Side-chain swaps in a nanobody directed at an Hpt domain

The target is an Hpt domain-containing protein from Alphaproteobacteria, and the sequence used may be one domain of it. Its site is a helical surface where leucine and phenylalanine side chains lie among acidic ones.

Target sequence: MIHWQRVTELRGEVGAENFDDVVELFIEEVQEVLARLHDSPALGTLEQDLHFLKGGALSLGFNGFGDLCQAGERQSAAGQAAAVDIDAIIRAFETSRDAFQAGLADRL

Starting nanobody (VHH): EVQLVESGGGLVQPGRSLTLSCAASGFTSDFFMMGWYRQAPGKQRELVAAIAESSTKYADSVKGRFTISRDNAKNSIYLQMNSLRPEDTALYYCAALDADNGPFYWGQGTQVTVSS

Predicted structure:
């Protein structure tokens, strides 16, 4: 799920001419972090990683993905890091990215 | 609350170098991404360079001349500007996106003037 009001606010904050660059960097960074979490999981840092992803996600209006990151962050903080479903978080990002890209022309 | 303070601007001759610094204060967590933007008189503000934890991005006009770096221990970013040109003259802004679901923050800017 994408919070399109927040996306519009972000575009205004960074300037329309810079928006694509900010989004591109966000997508690259999230993909890099998620690849690391999938390929080389480090349960001792998972809470911090999910907190990082949550903050970026919610700030860019990726609310569905951000909410799953928050849930995983809370699981990790409660000593349940091994129970966090990384694959579900990755799928939520991919779904959100596709919905975001499909919606850009209509919403902006 | 959150403040970004740029420094290092000045007047330099073409072909010389400058290093800009941006220090962040008043926040409770790290930033998701930080970057440098610039605005020349009569022009729109444009991205110069941005840095996240593992990714960087540069405007085509500065690739190979400018380098962004980040010091998480000091919550600071730097912009090394080499081979400066008159076209680089602008007010340079630090900007940041908070990793704690905050808004996008802007500094007040530091002036860079490249002139003989």
């Amino acid at each position: 799920m994408i919070h399109w009001q927040r996306v519009t606010e972000l575009r205004g904050e960074v300037g329309a001419e810079n928006f694509d660059d900010v989004v591109e960097l966000f997508i690259e960074e999230v993909q890099e972090v998620l690849a690391r979490l999938h390929d080389s999981p480090a349960l001792g840092t998972l809470e911090q990683d999910l907190h990082f992803l949550k903050g970026g996600a919610l700030s860019l209006g990726f609310n569905g993905f951000g909410d799953l990151c928050q849930a995983g962050e809370r699981q990790s903080a409660a000593g349940q890091a091994a129970a966090v479903d990384i694959d579900a978080i990755i799928r939520a990002f991919e779904t959100s990215r596709d919905a975001f890209q499909a919606g850009l022309a209509d919403r902006l | 609350e959150v403040q970004l303070v740029e420094s290092g601007g000045g007047l330099v001759q073409p072909g010389r170098s400058l290093t800009l610094s941006c220090a962040a204060s008043g926040f409770t967590s790290d930033f998701f991404m930080m970057g440098w933007y610039r605005q020349a008189p009569g022009k729109q503000r444009e991205l110069v360079a941005a840095i996240a934890e593992s990714s960087t991005k540069y405007a085509d006009s500065v690739k190979g001349r400018f380098t962004i770096s980040r010091d998480n221990a000091k919550n600071s970013i730097y912009l090394q500007m080499n081979s400066l040109r008159p076209e680089d003259t602008a007010l340079y802004y630090c900007a940041a996106l908070d990793a704690d679901n905050g808004p996008f923050y802007w500094g007040q800017g530091t002036q860079v003037t490249v002139s003989s």

Residues are numbered sequentially along each chain, not by an antibody scheme. All structures and outcomes here are computed predictions, and none has been tested experimentally.

1. With F32L in CDR1, the modelled interaction gets weaker. The binder's Phe32 rests against target Phe26, Glu29, Phe52 and Gly56, whereas the leucine variant cannot be placed reliably. This patch probably needs the larger aromatic ring, and the starting design remains the incumbent.

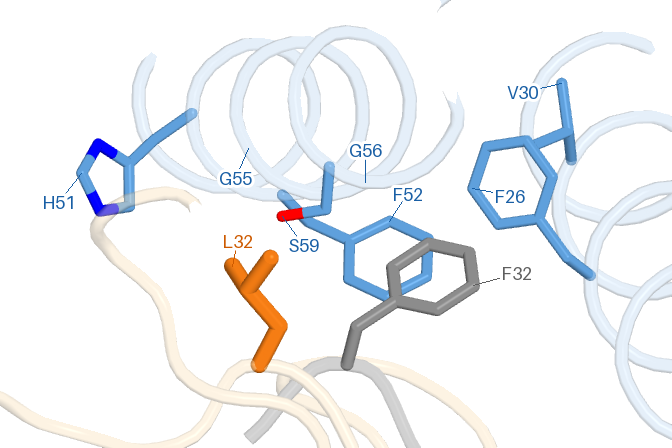
F32L is shown near target Phe26, Phe52 and Gly56, with the old side chain gray, the new one orange and target residues blue. Throughout, dashed lines are the polar contacts of just the one model drawn; only those that persist from model to model count as bonds in the text.

2. S55T in CDR2 is predicted to be helpful and is carried forward. Threonine keeps serine's backbone and side-chain hydrogen bonds to target Glu29 and adds packing against Glu28 and Glu32 on that helix. Its extra methyl group seems to extend the contact without sacrificing the hydroxyl.

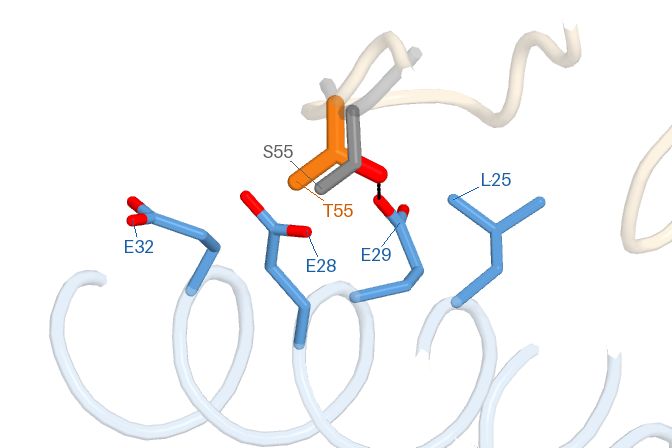
S55T is shown with target Glu28, Glu29 and Glu32.

3. The CDR3 swaps A99V, N101T and G102Q leave the modelled interaction about the same and are not kept. Binder Val99 packs against target His51 and Phe52, while Gln102 of the binder gains a backbone hydrogen bond to target Arg6 and takes over the contact with target Leu58 from position 101. Two hydrogen bonds to target Glu13 disappear, perhaps offsetting these gains.

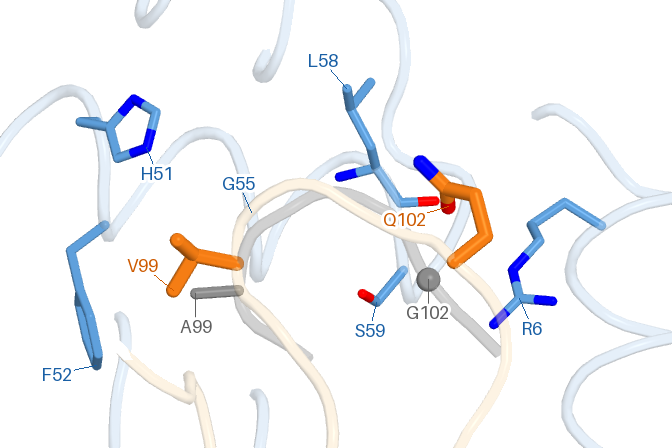
G102Q and A99V are shown with target Arg6, His51, Phe52 and Leu58.

4. Combining E53T in CDR2 with N101L and G102Y in CDR3 makes the modelled interaction far weaker. The incumbent touches target Glu29 and Phe52 through position 53, and target Leu58 through position 101. The variant has no dependable placement, so contacts cannot explain the loss or assign it to one swap.

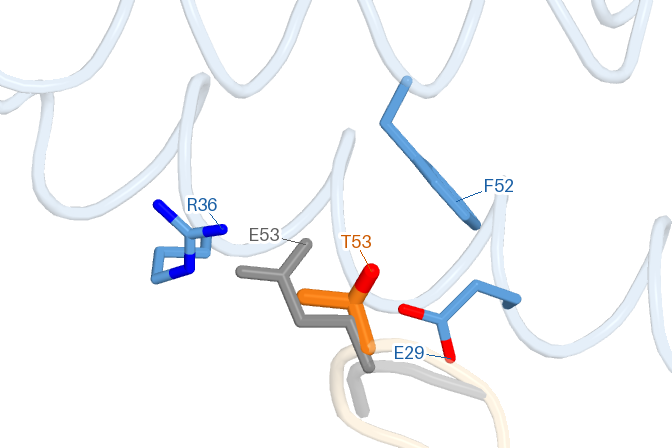
E53T is shown with target Glu29, Arg36 and Phe52.

5. G102T alone is predicted to be harmful. The binder's glycine grazes target Arg6 and Ser59, and threonine grazes only the latter. Binder Phe104 and Trp106 lose their hydrogen bonds to target Glu13, suggesting that the branched residue shifts CDR3 with little in return.

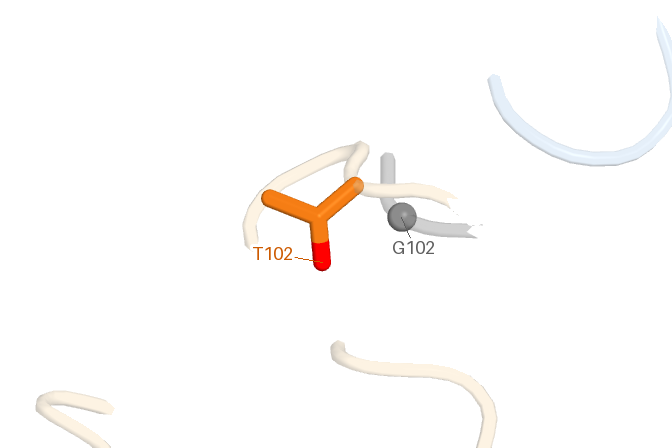
G102T is shown, with no target residue close enough to be drawn.

6. E53R in CDR2 is predicted to be harmless but no better, so the incumbent stays. Arginine replaces a like-charge approach to target Asp49 with a salt bridge, but brings its own charge near target Arg36. These effects may cancel, and both side chains lie against target Phe52.

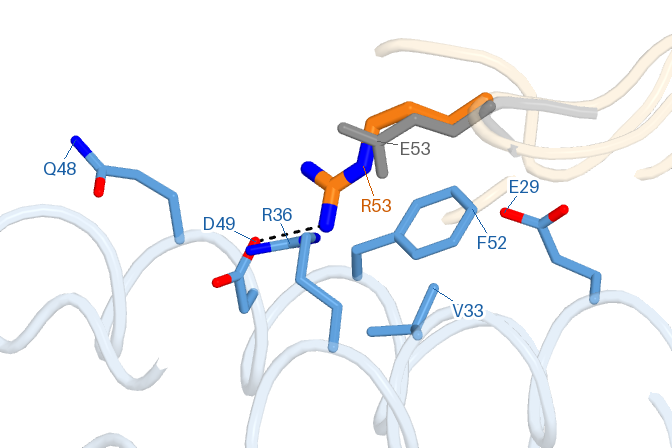
E53R is shown with target Glu29, Arg36, Asp49 and Phe52.

7. With E53P, A99V and G102Q, the modelled interface improves, and all three swaps enter the incumbent. Proline gives up a backbone hydrogen bond to target Glu29, but packs against that residue and target Phe52 while removing a negative charge from acidic surroundings. Valine again meets target His51 and Phe52, while glutamine has no lasting contact. The resemblance to variant 3 points toward proline, although the two also differ at binder position 101.

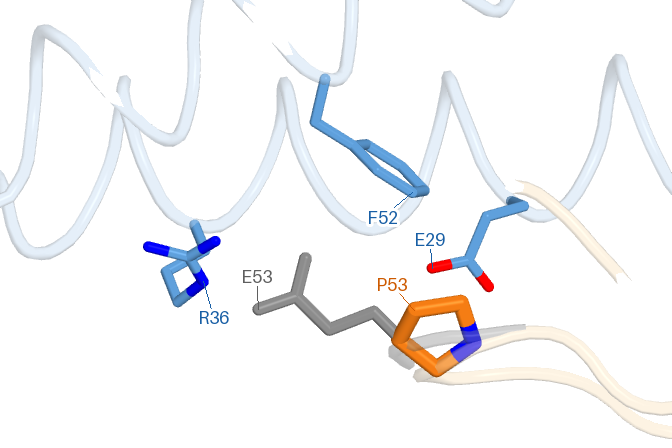
E53P is shown with target Glu29, Arg36 and Phe52.

8. V99I in CDR3 leaves the modelled interface essentially unchanged, and valine is retained. Both side chains sit against target His51 and Phe52, so the added carbon apparently finds nothing further to cover.

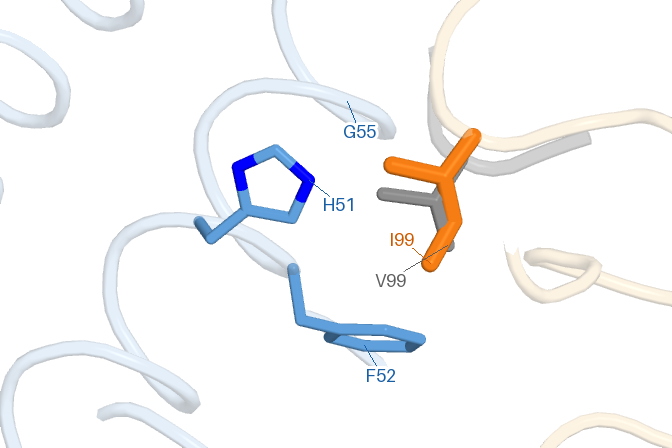
V99I is shown with target His51, Phe52 and Gly55.

9. After T55H and K57Y in CDR2, together with N101Q in CDR3, the modelled interface deteriorates. Histidine keeps the hydrogen bonds to target Glu29, but binder Ser54 loses its side-chain bond there. Tyrosine cannot reproduce lysine's salt bridges to target Asp21 and Glu24, and glutamine finds no regular partner. Lost polar contacts are a plausible cause, though no swap is isolated.

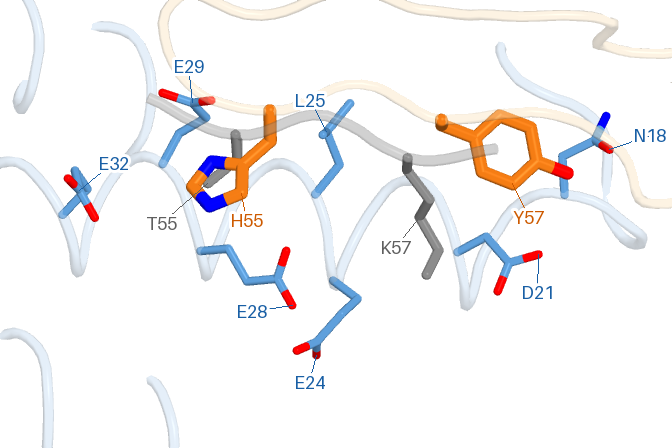
T55H and K57Y are shown with target Asp21, Glu24, Glu28 and Glu29.

10. P53A weakens the modelled interaction, so proline stays. Alanine restores the backbone hydrogen bond to target Glu29 but loses the ring's packing against target Glu29 and Phe52. Binder Ser54 also leaves target Glu32. Proline's packing, and perhaps its rigidity, appear to be worth more than the hydrogen bond.

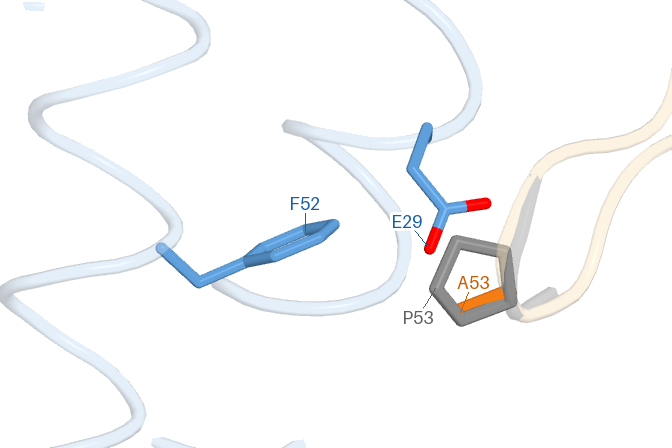
P53A is shown with target Glu29 and Phe52.

11. With P103D in CDR3, the modelled interaction gets stronger, giving a new incumbent. Proline only brushes target Glu13, and aspartate makes no persistent contact, so direct contacts do not explain the gain. The effect may be indirect: binder Met33, Thr55 and Gln102 gain packing against target Val22, Glu29 and Ser59, respectively, although some contacts with target Leu10, Asp21 and His51 are lost.

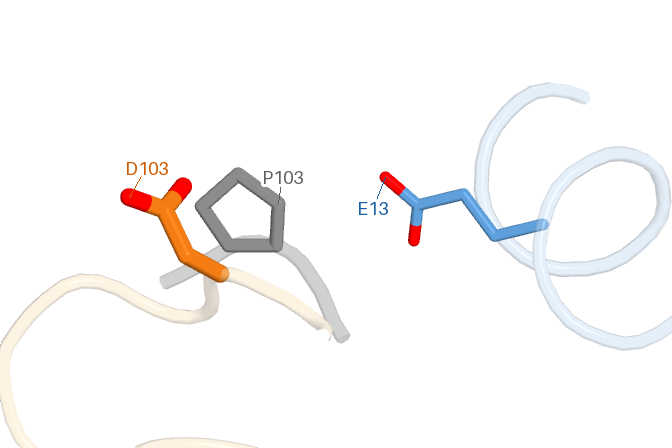
P103D is shown with target Glu13.

12. F104L in CDR3 improves the modelled interface and is adopted. Phenylalanine lies against target Glu13 and Val14, whereas leucine keeps only the first contact. A smaller side chain may settle more easily here, but the contacts offer no clear explanation.

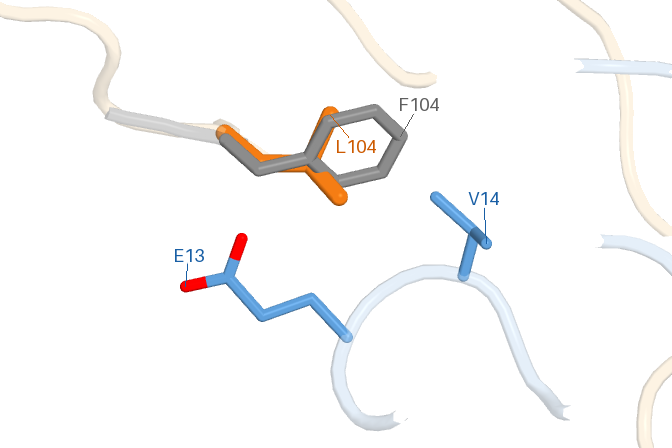
F104L is shown with target Glu13 and Val14.

13. T56V in CDR2 is predicted to be neutral and is not kept. Threonine and the similarly shaped valine both just skim target Leu25, which suggests that the hydroxyl matters little.

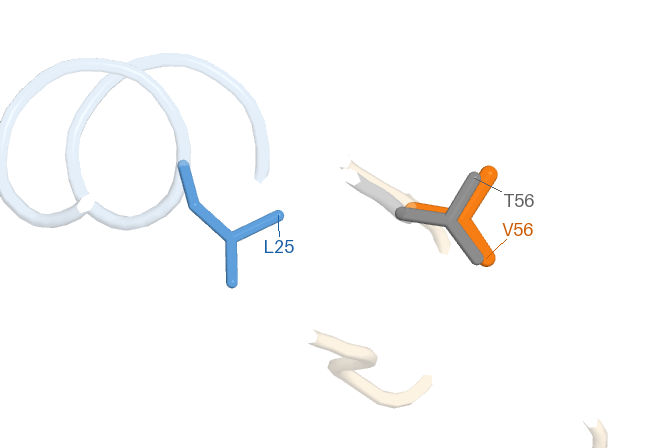
T56V is shown with target Leu25.

14. Q102T in CDR3 is predicted to be harmful. Threonine preserves glutamine's backbone hydrogen bond to target Arg6 and its packing against target Leu58 and Ser59, and even adds packing on that arginine. Contacts thus do not account for the loss. Because threonine also fares worse than glycine here, branching next to the backbone may suit the loop poorly.

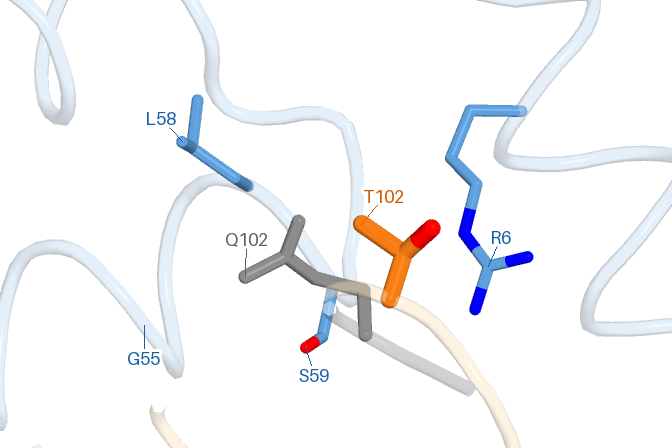
Q102T is shown with target Arg6, Leu58 and Ser59.

15. With V99H, the modelled interaction gets much weaker. The incumbent's valine packs against target Phe52, while histidine also reaches target His51 and Gly55 and hydrogen-bonds to the target backbone. However, binder Leu97 loses target Ser59. The larger polar ring may crowd the helix or be costly to bury, despite its added contacts.

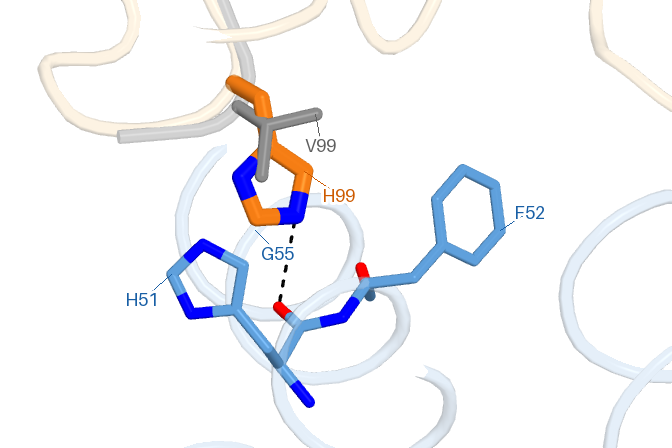
V99H is shown with target His51, Phe52 and Gly55.

16. T56I makes no appreciable difference to the modelled interface, and threonine stays. Even the longer isoleucine hardly reaches target Leu25, consistent with a peripheral role for this CDR2 position.

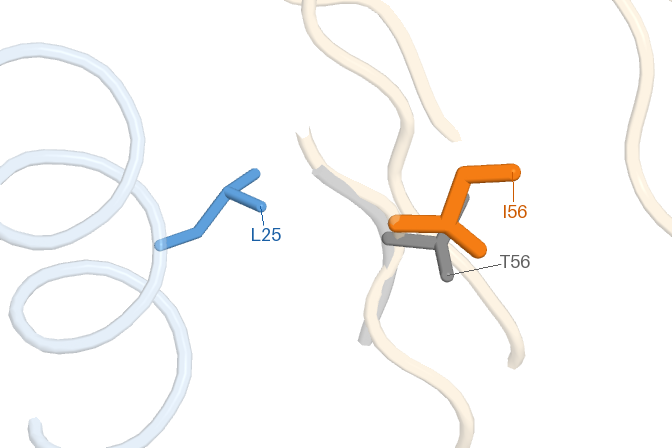
T56I is shown with target Leu25.

17. With A50K and T55I in CDR2 and D98E in CDR3, the modelled interface deteriorates sharply. Where alanine scarcely meets target Leu25, lysine puts a charged side chain against the target's nonpolar Val22 and Leu25. Isoleucine adds packing but lacks the hydroxyl that bonds to target Glu29, and binder position 98 still only grazes target Ser59. A buried charge or the lost hydrogen bond could be responsible, but the effects are not separated.

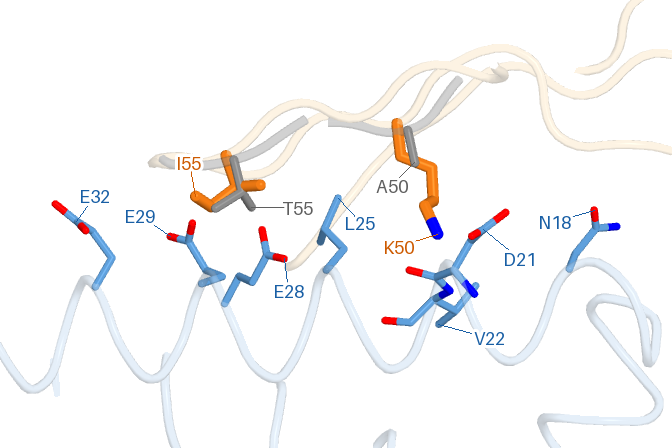
T55I and A50K are shown with target Val22, Leu25, Glu28 and Glu29.

The best design is variant 12, which carries E53P, S55T, A99V, G102Q, P103D and F104L. Its modelled interface is far better than the starting one and is predicted with confidence.

Final sequence: EVQLVESGGGLVQPGRSLTLSCAASGFTSDFFMMGWYRQAPGKQRELVAAIAPSTTKYADSVKGRFTISRDNAKNSIYLQMNSLRPEDTALYYCAALDVDNQDLYWGQGTQVTVSS

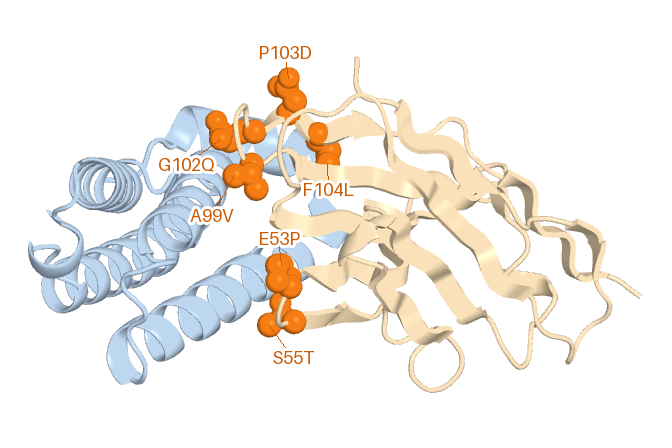
The whole final complex is shown with the target pale blue, the binder pale orange and side chains that differ from the start as orange spheres.

The predictions favor a binder that covers target Phe26 and Phe52 with well-fitted nonpolar side chains: an aromatic ring at binder position 32, proline at 53, and valine or isoleucine at 99. Binder Met33 and Leu97 also cover this patch but are never varied. Along the acidic helix, the favored design presents the hydroxyls of its Ser54 and Thr55 to target Glu29, and its Lys57 to target Glu24. In CDR3, the predictions prefer aspartate to proline at 103 and leucine to phenylalanine at 104, for reasons that remain unclear. Binder position 56 tolerates valine or isoleucine without benefit.

The same predictions argue against leucine at binder position 32, alanine in place of proline at 53, threonine at 102 and especially histidine at 99. Lysine at 50, loss of the hydroxyl at 55 and loss of the charge at 57 are also suspect, though only on the evidence of combined swaps.